# Refining a minibinder against a Levilactobacillus pentapeptide repeat-containing protein

Target sequence: MNQPKLLESTLQPVAFTDIYSTEDHILQLGQLKQEVLEDQQLEHPTFDQCLLEGMTFLNADFHRLEMTDVILKNCTLANCQFEAASLYRVHFVDCKLVGSTLDHSALKDVTFTRCSLALANVNEAKLTQVMFDQSDLTEFNCLASHLSKLVLRQCKLNKADFSETSLKKIDLSTCQFDELRATTFDLVGCTLNETQAAYFASQFLGITVA

Starting binder: MKKKISYKEFKKEIQKAKQEYIKEINKKILENNGKISDEEIESIRKKVSERLYSVKEKRFGKLSR

Co-folded model of the target and the binder:
Amino acid sequence: MNQPKLLESTLQPVAFTDIYSTEDHILQLGQLKQEVLEDQQLEHPTFDQCLLEGMTFLNADFHRLEMTDVILKNCTLANCQFEAASLYRVHFVDCKLVGSTLDHSALKDVTFTRCSLALANVNEAKLTQVMFDQSDLTEFNCLASHLSKLVLRQCKLNKADFSETSLKKIDLSTCQFDELRATTFDLVGCTLNETQAAYFASQFLGITVA
Amino acid sequence: MKKKISYKEFKKEIQKAKQEYIKEINKKILENNGKISDEEIESIRKKVSERLYSVKEKRFGKLSR
């Protein structure tokens, strides 16, 4: 997994509104801090080699958002629309993406550490070398998606939904859920702990596990 | 045998079911100067959870109990 190629010493303080000053809506080599922004709407906004700290975006509509070599720390991205986004070498650390959507997006080399993605949608998406670490994915939706080398480490997955998404080679054993929705065939080749295996045996076979 | 709803209808119903959640989350965040706790998120999520489950049943069928 490749990490963001970002040198904090090279970054200049910038305001989010500076993105409107370029024809292509691009911020490069910038550090953004502590803004609360509502209802921002941009087509194809681009962040390249940026650090976002304590930023809040409410209801942003960033269709085809592009991020390359970006770190987001302590950001809130609530109810945002990031449809068809492209994220490459991005870290989200202590962020909340509650209710946000990344449908039809491509994520590669992306890490979410101690993040909340409760009720977030990542449907019809392609995730390659993505890690969720110690993150809250309660009622997270990842429907009809393609996963390659996804890592789920110590996550809350209760009521998460992976329907029509293959979980082959995915290890769920360190995660916690009381229920999880998945299509039966798509569990073939995943790794489960004993409690999880009992849950799915009960779901698909109607047996009782004592 | 009941016909399951389309993916387009499913997405529309999910968004409708989430409407009050969206409003309440945004209100809390604005009240707290851009911040919201995990406990606040969980409390608000629980209010909408049963409607979301119902919409998923229309698309993917019931979970076995």

The 65-residue binder lays two helices across a site built mostly from loops. There the target offers hydrophobic L58, V98, L119 and L143 among polar and charged residues such as N79, E139 and R181. All structures and binding outcomes here are computed rather than measured.

Each step modifies the current lead, initially the starting binder, and substitutions carry forward only where stated.

## Step 1: L63->V

Binder L63, in the tail, rests against target R181. On this prediction, L63->V would make binding much weaker. Valine only grazes target R181 and Q203, and hydrogen bonds from binder G61 to target R181 and binder Y7 to target E124 disappear. Leucine's extra reach may steady the tail.

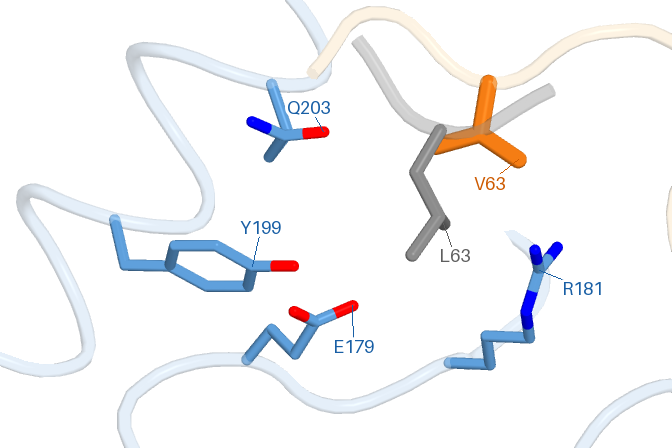
L63->V near target R181 and Q203, with the old side chain gray, the new one orange and target residues blue. Each close-up shows one of several predicted models, with close polar atoms joined by dashes; only those that persist from model to model count as bonds in the text.

## Step 2: I14->F/N26->V/S49->E

Binder I14 has no stable contact, while N26 hydrogen-bonds to target N59 and N79, and S49 to target E139 and K159. Bearing these substitutions, the binder is predicted to bind far less strongly. It cannot be placed reliably. Disrupted hydrogen bonding is plausible, but no single substitution can be blamed from this step.

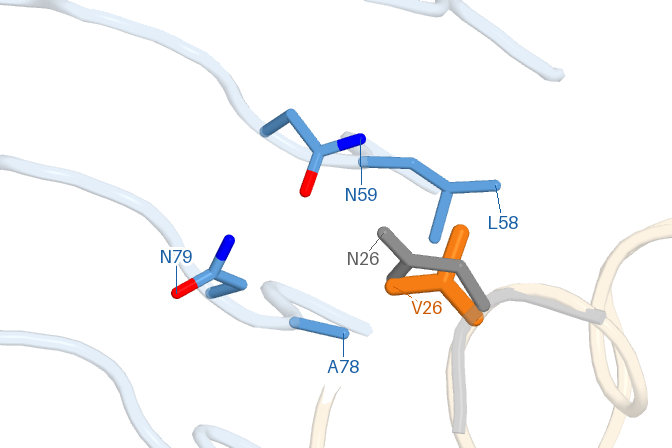
N26->V beside target N59 and N79.

## Step 3: I22->N

In the binder's first helix, I22 meets target N79 through packing and a backbone hydrogen bond. The binder bearing I22->N performs about like the current lead in the prediction. Asparagine preserves both contacts, suggesting that neither needs a hydrophobic side chain.

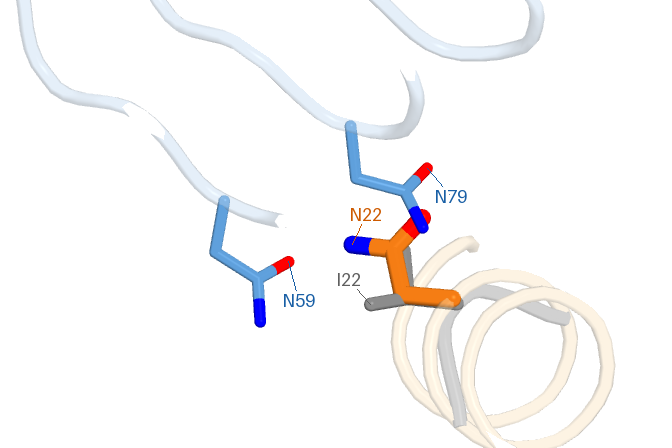
I22->N near target N59 and N79.

## Step 4: F10->V

Binder F10, in the first helix, leans on target L143. Swapping in valine is expected to leave a much weaker binder. V10 scarcely reaches that leucine, and new packing by binder Y7 on target L143 and A144 apparently cannot replace the ring's broad surface.

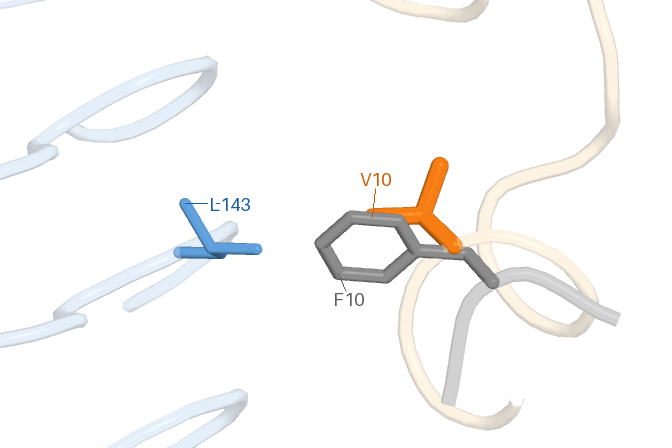
F10->V facing target L143.

## Step 5: S49->E

Binder S49, in the second helix, hydrogen-bonds to target E139 and K159. The S49->E variant shows far poorer predicted binding. No dependable pose emerges. This lead may be unable to accommodate a longer, negative side chain beside target E139, which could also account for step 2.

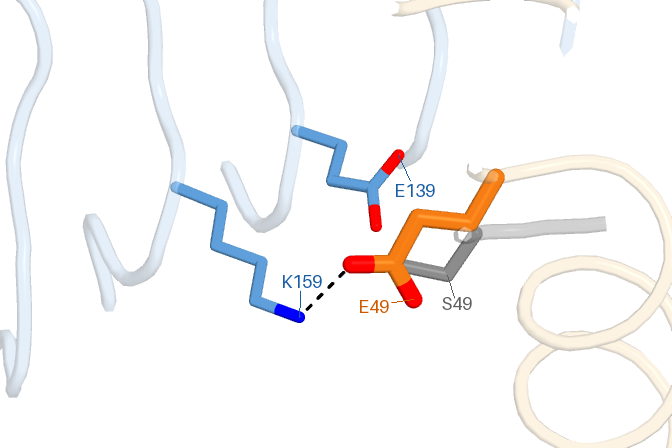
S49->E beside target E139 and K159.

## Step 6: K18->A/L52->G/R65->K

Binder K18 hydrogen-bonds to the target's L119 backbone, L52 brushes target L119 and E139, and R65 forms a salt bridge with target E179. Together, the substitutions make modelled binding much worse. The binder's placement becomes uncertain. Alanine cannot supply lysine's hydrogen bond and glycine may loosen the helix, though the effects are not separated.

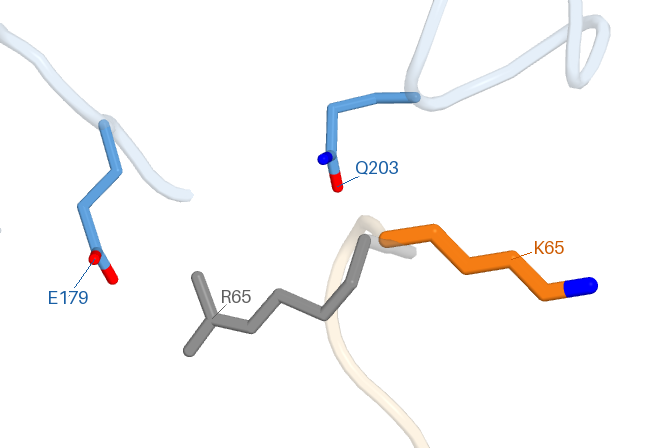
R65->K near target E179 and Q203, with the variant laid onto the earlier design's pose.

## Step 7: Y53->E

Binder Y53, in the second helix, lightly contacts target E179 and R181. On this prediction, Y53->E would weaken binding. Glutamate gains a salt bridge to target R181, so the contacts do not explain the decline. The cost of stripping water from a charge is one possibility.

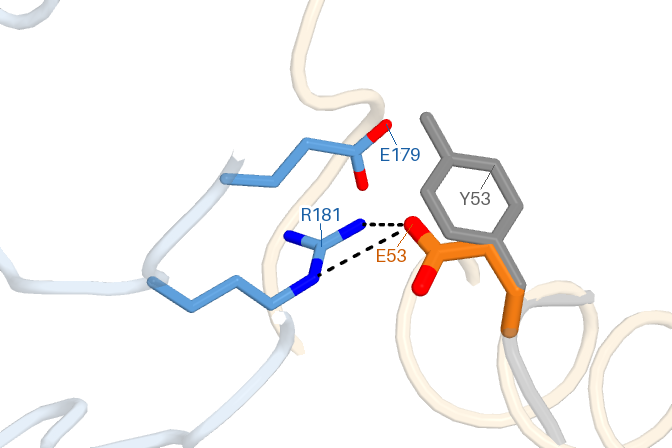
Y53->E beside target E179 and R181.

## Step 8: I41->D

Binder I41, in the second helix, sits against target K96 and V98. With aspartate there, the binder is expected to bind less strongly. D41 only skims target V98 and A118, forming no salt bridge with the lysine. This patch seems to reward nonpolar packing over a short opposite charge.

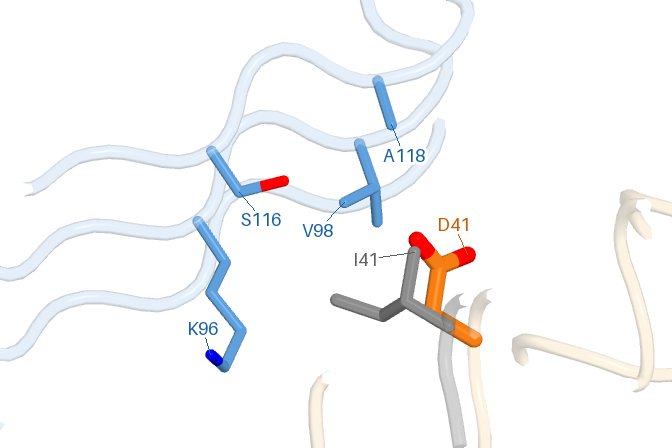
I41->D among target K96, V98 and A118.

## Step 9: I22->Q/I41->M/R45->Y

Binder I22 contacts target N79, and I41 contacts target K96 and V98. Binder R45 lies along target L119, T138 and E139, forming a salt bridge with the last. The variant falls far short of the current lead in predicted binding.

Much of the packing survives, but Q22 loses the backbone hydrogen bond and Y45 the salt bridge. Either loss could matter, and a new bridge from binder K11 to target E83 appears insufficient to compensate.

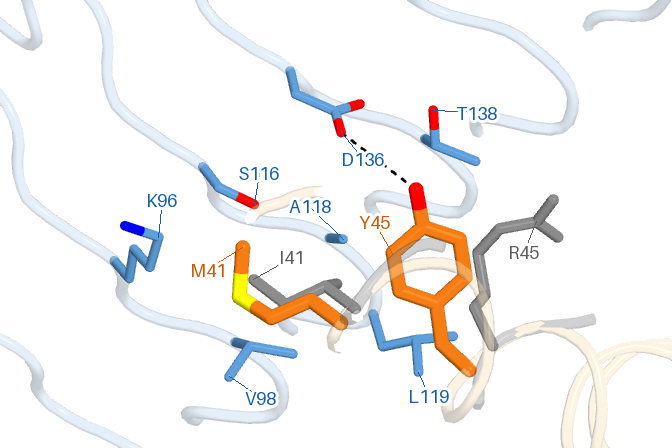
R45->Y/I41->M near target K96, V98, L119 and T138.

## Step 10: I14->F

Binder I14, in the first helix, has no lasting contact with the target. Swapping in phenylalanine is predicted to give a much stronger binder, which becomes the current lead.

The ring only brushes target N121 and N141, but binder K18 gains packing against target G99 and a hydrogen bond to its backbone. The benefit may be indirect, with the added bulk seating the helix better. Its companions in step 2 evidently masked this gain.

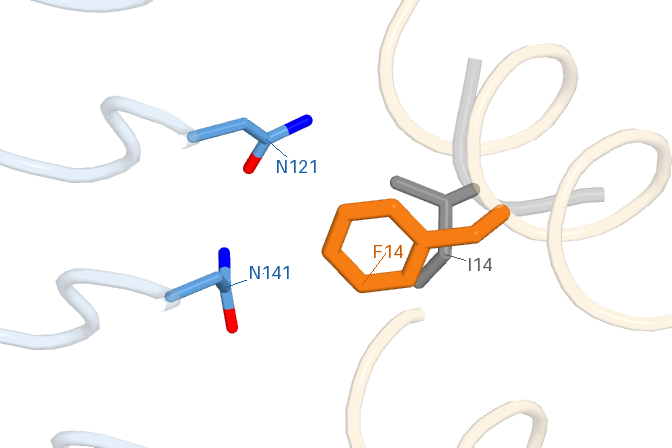
I14->F near target N121 and N141.

## Step 11: F10->Y/I22->N/F60->Y

Binder F10 touches target L143, I22 touches target N79, and F60 nestles against target L143, S163, E164 and R181. The variant shows better computed binding and becomes the current lead, keeping F14.

Y10 and N22 retain their predecessors' contacts. Y60 gives up packing on target R181 but hydrogen-bonds to target E164, while binder K11 gains a salt bridge to target D103. Adding a hydroxyl while keeping the ring may help, although the credit belongs to the set.

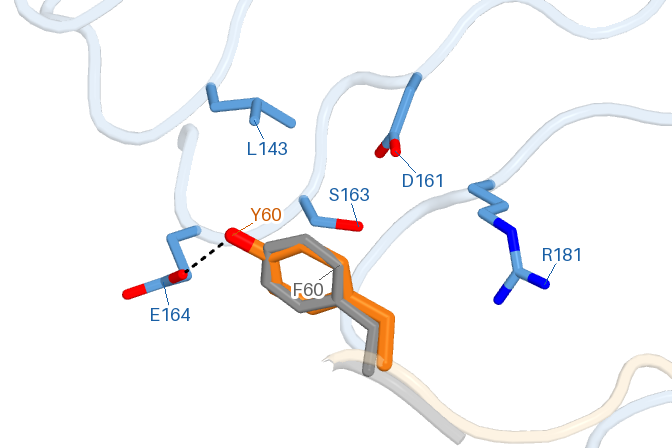
F60->Y among target L143, S163, E164 and R181.

## Step 12: Y7->K/I25->V/S49->E

Binder Y7 hydrogen-bonds to target E124 and touches target L143, I25 rests on target V98, and S49 bonds to target E139 and K159. These substitutions make little difference to predicted binding, so the lead stays.

K7 forms a salt bridge with target E124, V25 makes only light contact, and E49 pairs with target K159 despite nearby target E139. Glutamate is thus tolerated here, unlike in step 5, perhaps because of the improved lead or the accompanying substitutions.

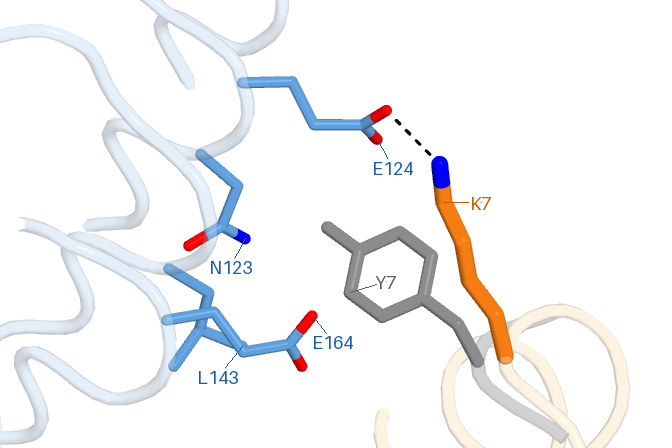
Y7->K near target E124 and L143.

## Step 13: K11->I

Binder K11, in the first helix, forms salt bridges with target D103 and E124. On this prediction, K11->I would leave binding about the same. Isoleucine loses both bridges and grazes target N123 and L143, while binder Y7 and F14 gain packing on target A144 and N141, respectively. Either that packing compensates or the bridges contribute little.

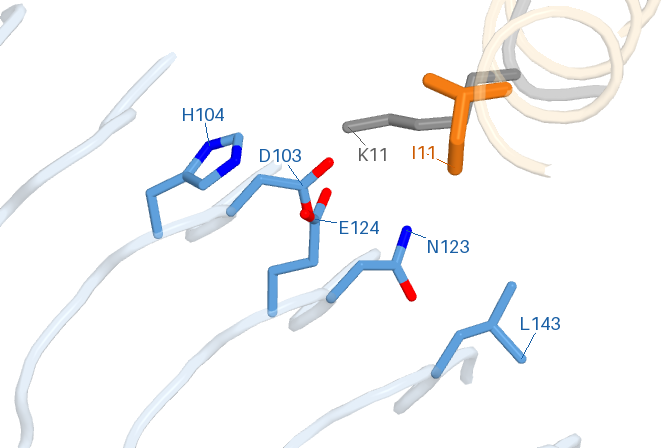
K11->I near target D103, N123, E124 and L143.

## Step 14: I36->Q/I41->W/K56->E

The backbone of binder loop residue I36 hydrogen-bonds to target K96, and I41 sits against target K96 and V98. Binder K56 bonds to target N141, pairs with target D161 and touches target R181. Bearing these substitutions, the binder is modelled to bind far less strongly.

No trustworthy pose is found. Tryptophan may crowd its patch and glutamate may repel target D161, but neither is tested alone.

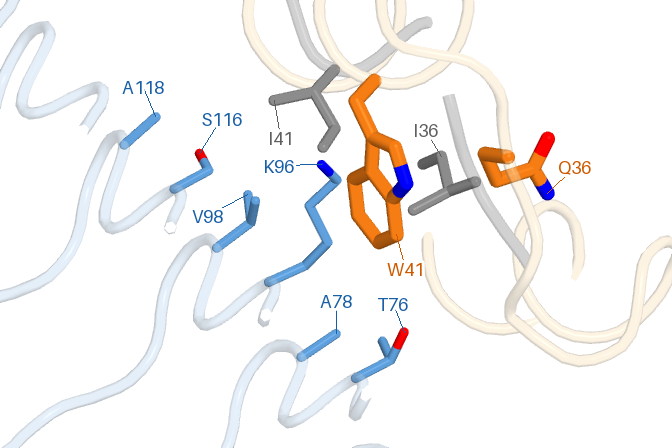
I41->W/I36->Q near target T76, K96 and V98.

## Step 15: Y21->L/L52->V/G61->L

Binder Y21 and L52 both press on target L119, and Y21 also hydrogen-bonds to the target's A118 backbone. Binder G61 bonds through its own backbone to target R181. The variant underperforms the current lead in the prediction.

The packing and position 61's bond persist. However, L21 lacks tyrosine's hydroxyl, and binder K18 loses its bond to the target's L119 backbone, suggesting that these polar contacts help.

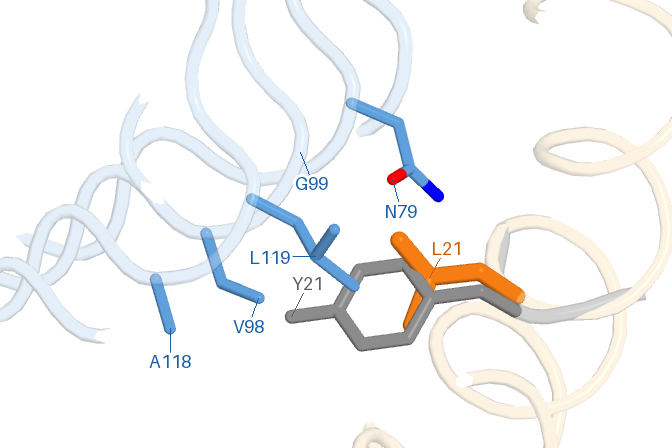
Y21->L beside target A118 and L119.

## Step 16: I25->W/G34->H/L52->I

Binder I25 and L52 rest on target V98 and L119, respectively, while the backbone of binder loop residue G34 hydrogen-bonds to target T56. Swapping in all three is expected to leave a much weaker binder.

W25 contacts target A78 and V98, H34 meets target V36, and I52 still touches target L119. Yet the loop's hydrogen bond disappears, as do binder Y21's and K18's bonds to target A118 and L119, and binder K11's bridge to target D103. Added bulk or lost glycine flexibility may shift the binder.

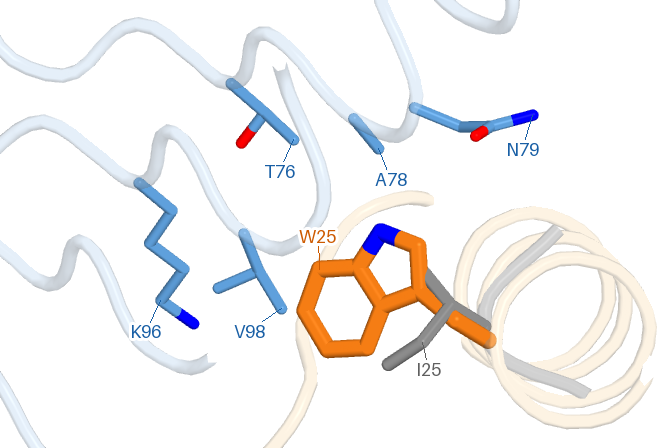
I25->W near target A78 and V98.

## The resulting design

The best design comes from step 11 and carries F10->Y/I14->F/I22->N/F60->Y. Its predicted binding is far better than the starting binder's.

Final sequence: MKKKISYKEYKKEFQKAKQEYNKEINKKILENNGKISDEEIESIRKKVSERLYSVKEKRYGKLSR

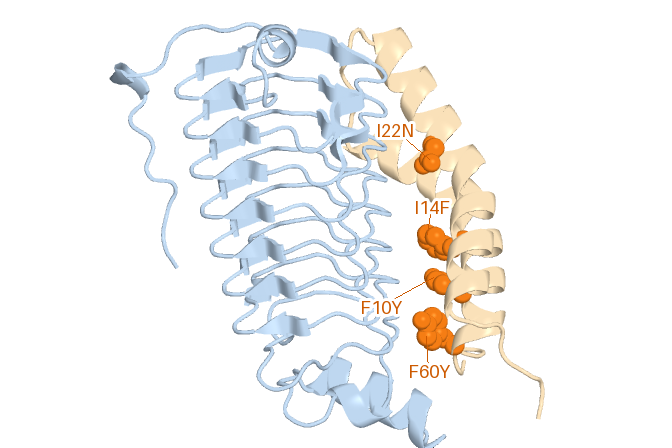
The final complex, with the target pale blue, the binder pale orange and side chains that differ from the start as orange spheres.

## What this target wants from a binder

The predictions favor aromatic side chains at binder positions 10 and 14, near target L143 and N141, hydrophobic packing at 41 against target K96 and V98, and leucine's reach at 63. Single substitutions support each preference. Combined substitutions more tentatively favor binder Y60 for target E164, binder K18 and Y21 for the target's backbone, and binder R45 and K56 for target E139 and D161, along with keeping binder N26 and G34.

Binder positions 11 and 22 tolerate some change. The predictions discourage shrinking 10 or 63 to valine and placing acids at 41 or 53, even beside a positive target residue. At 49, serine is the safer choice, since glutamate's effect depends on the rest of the binder.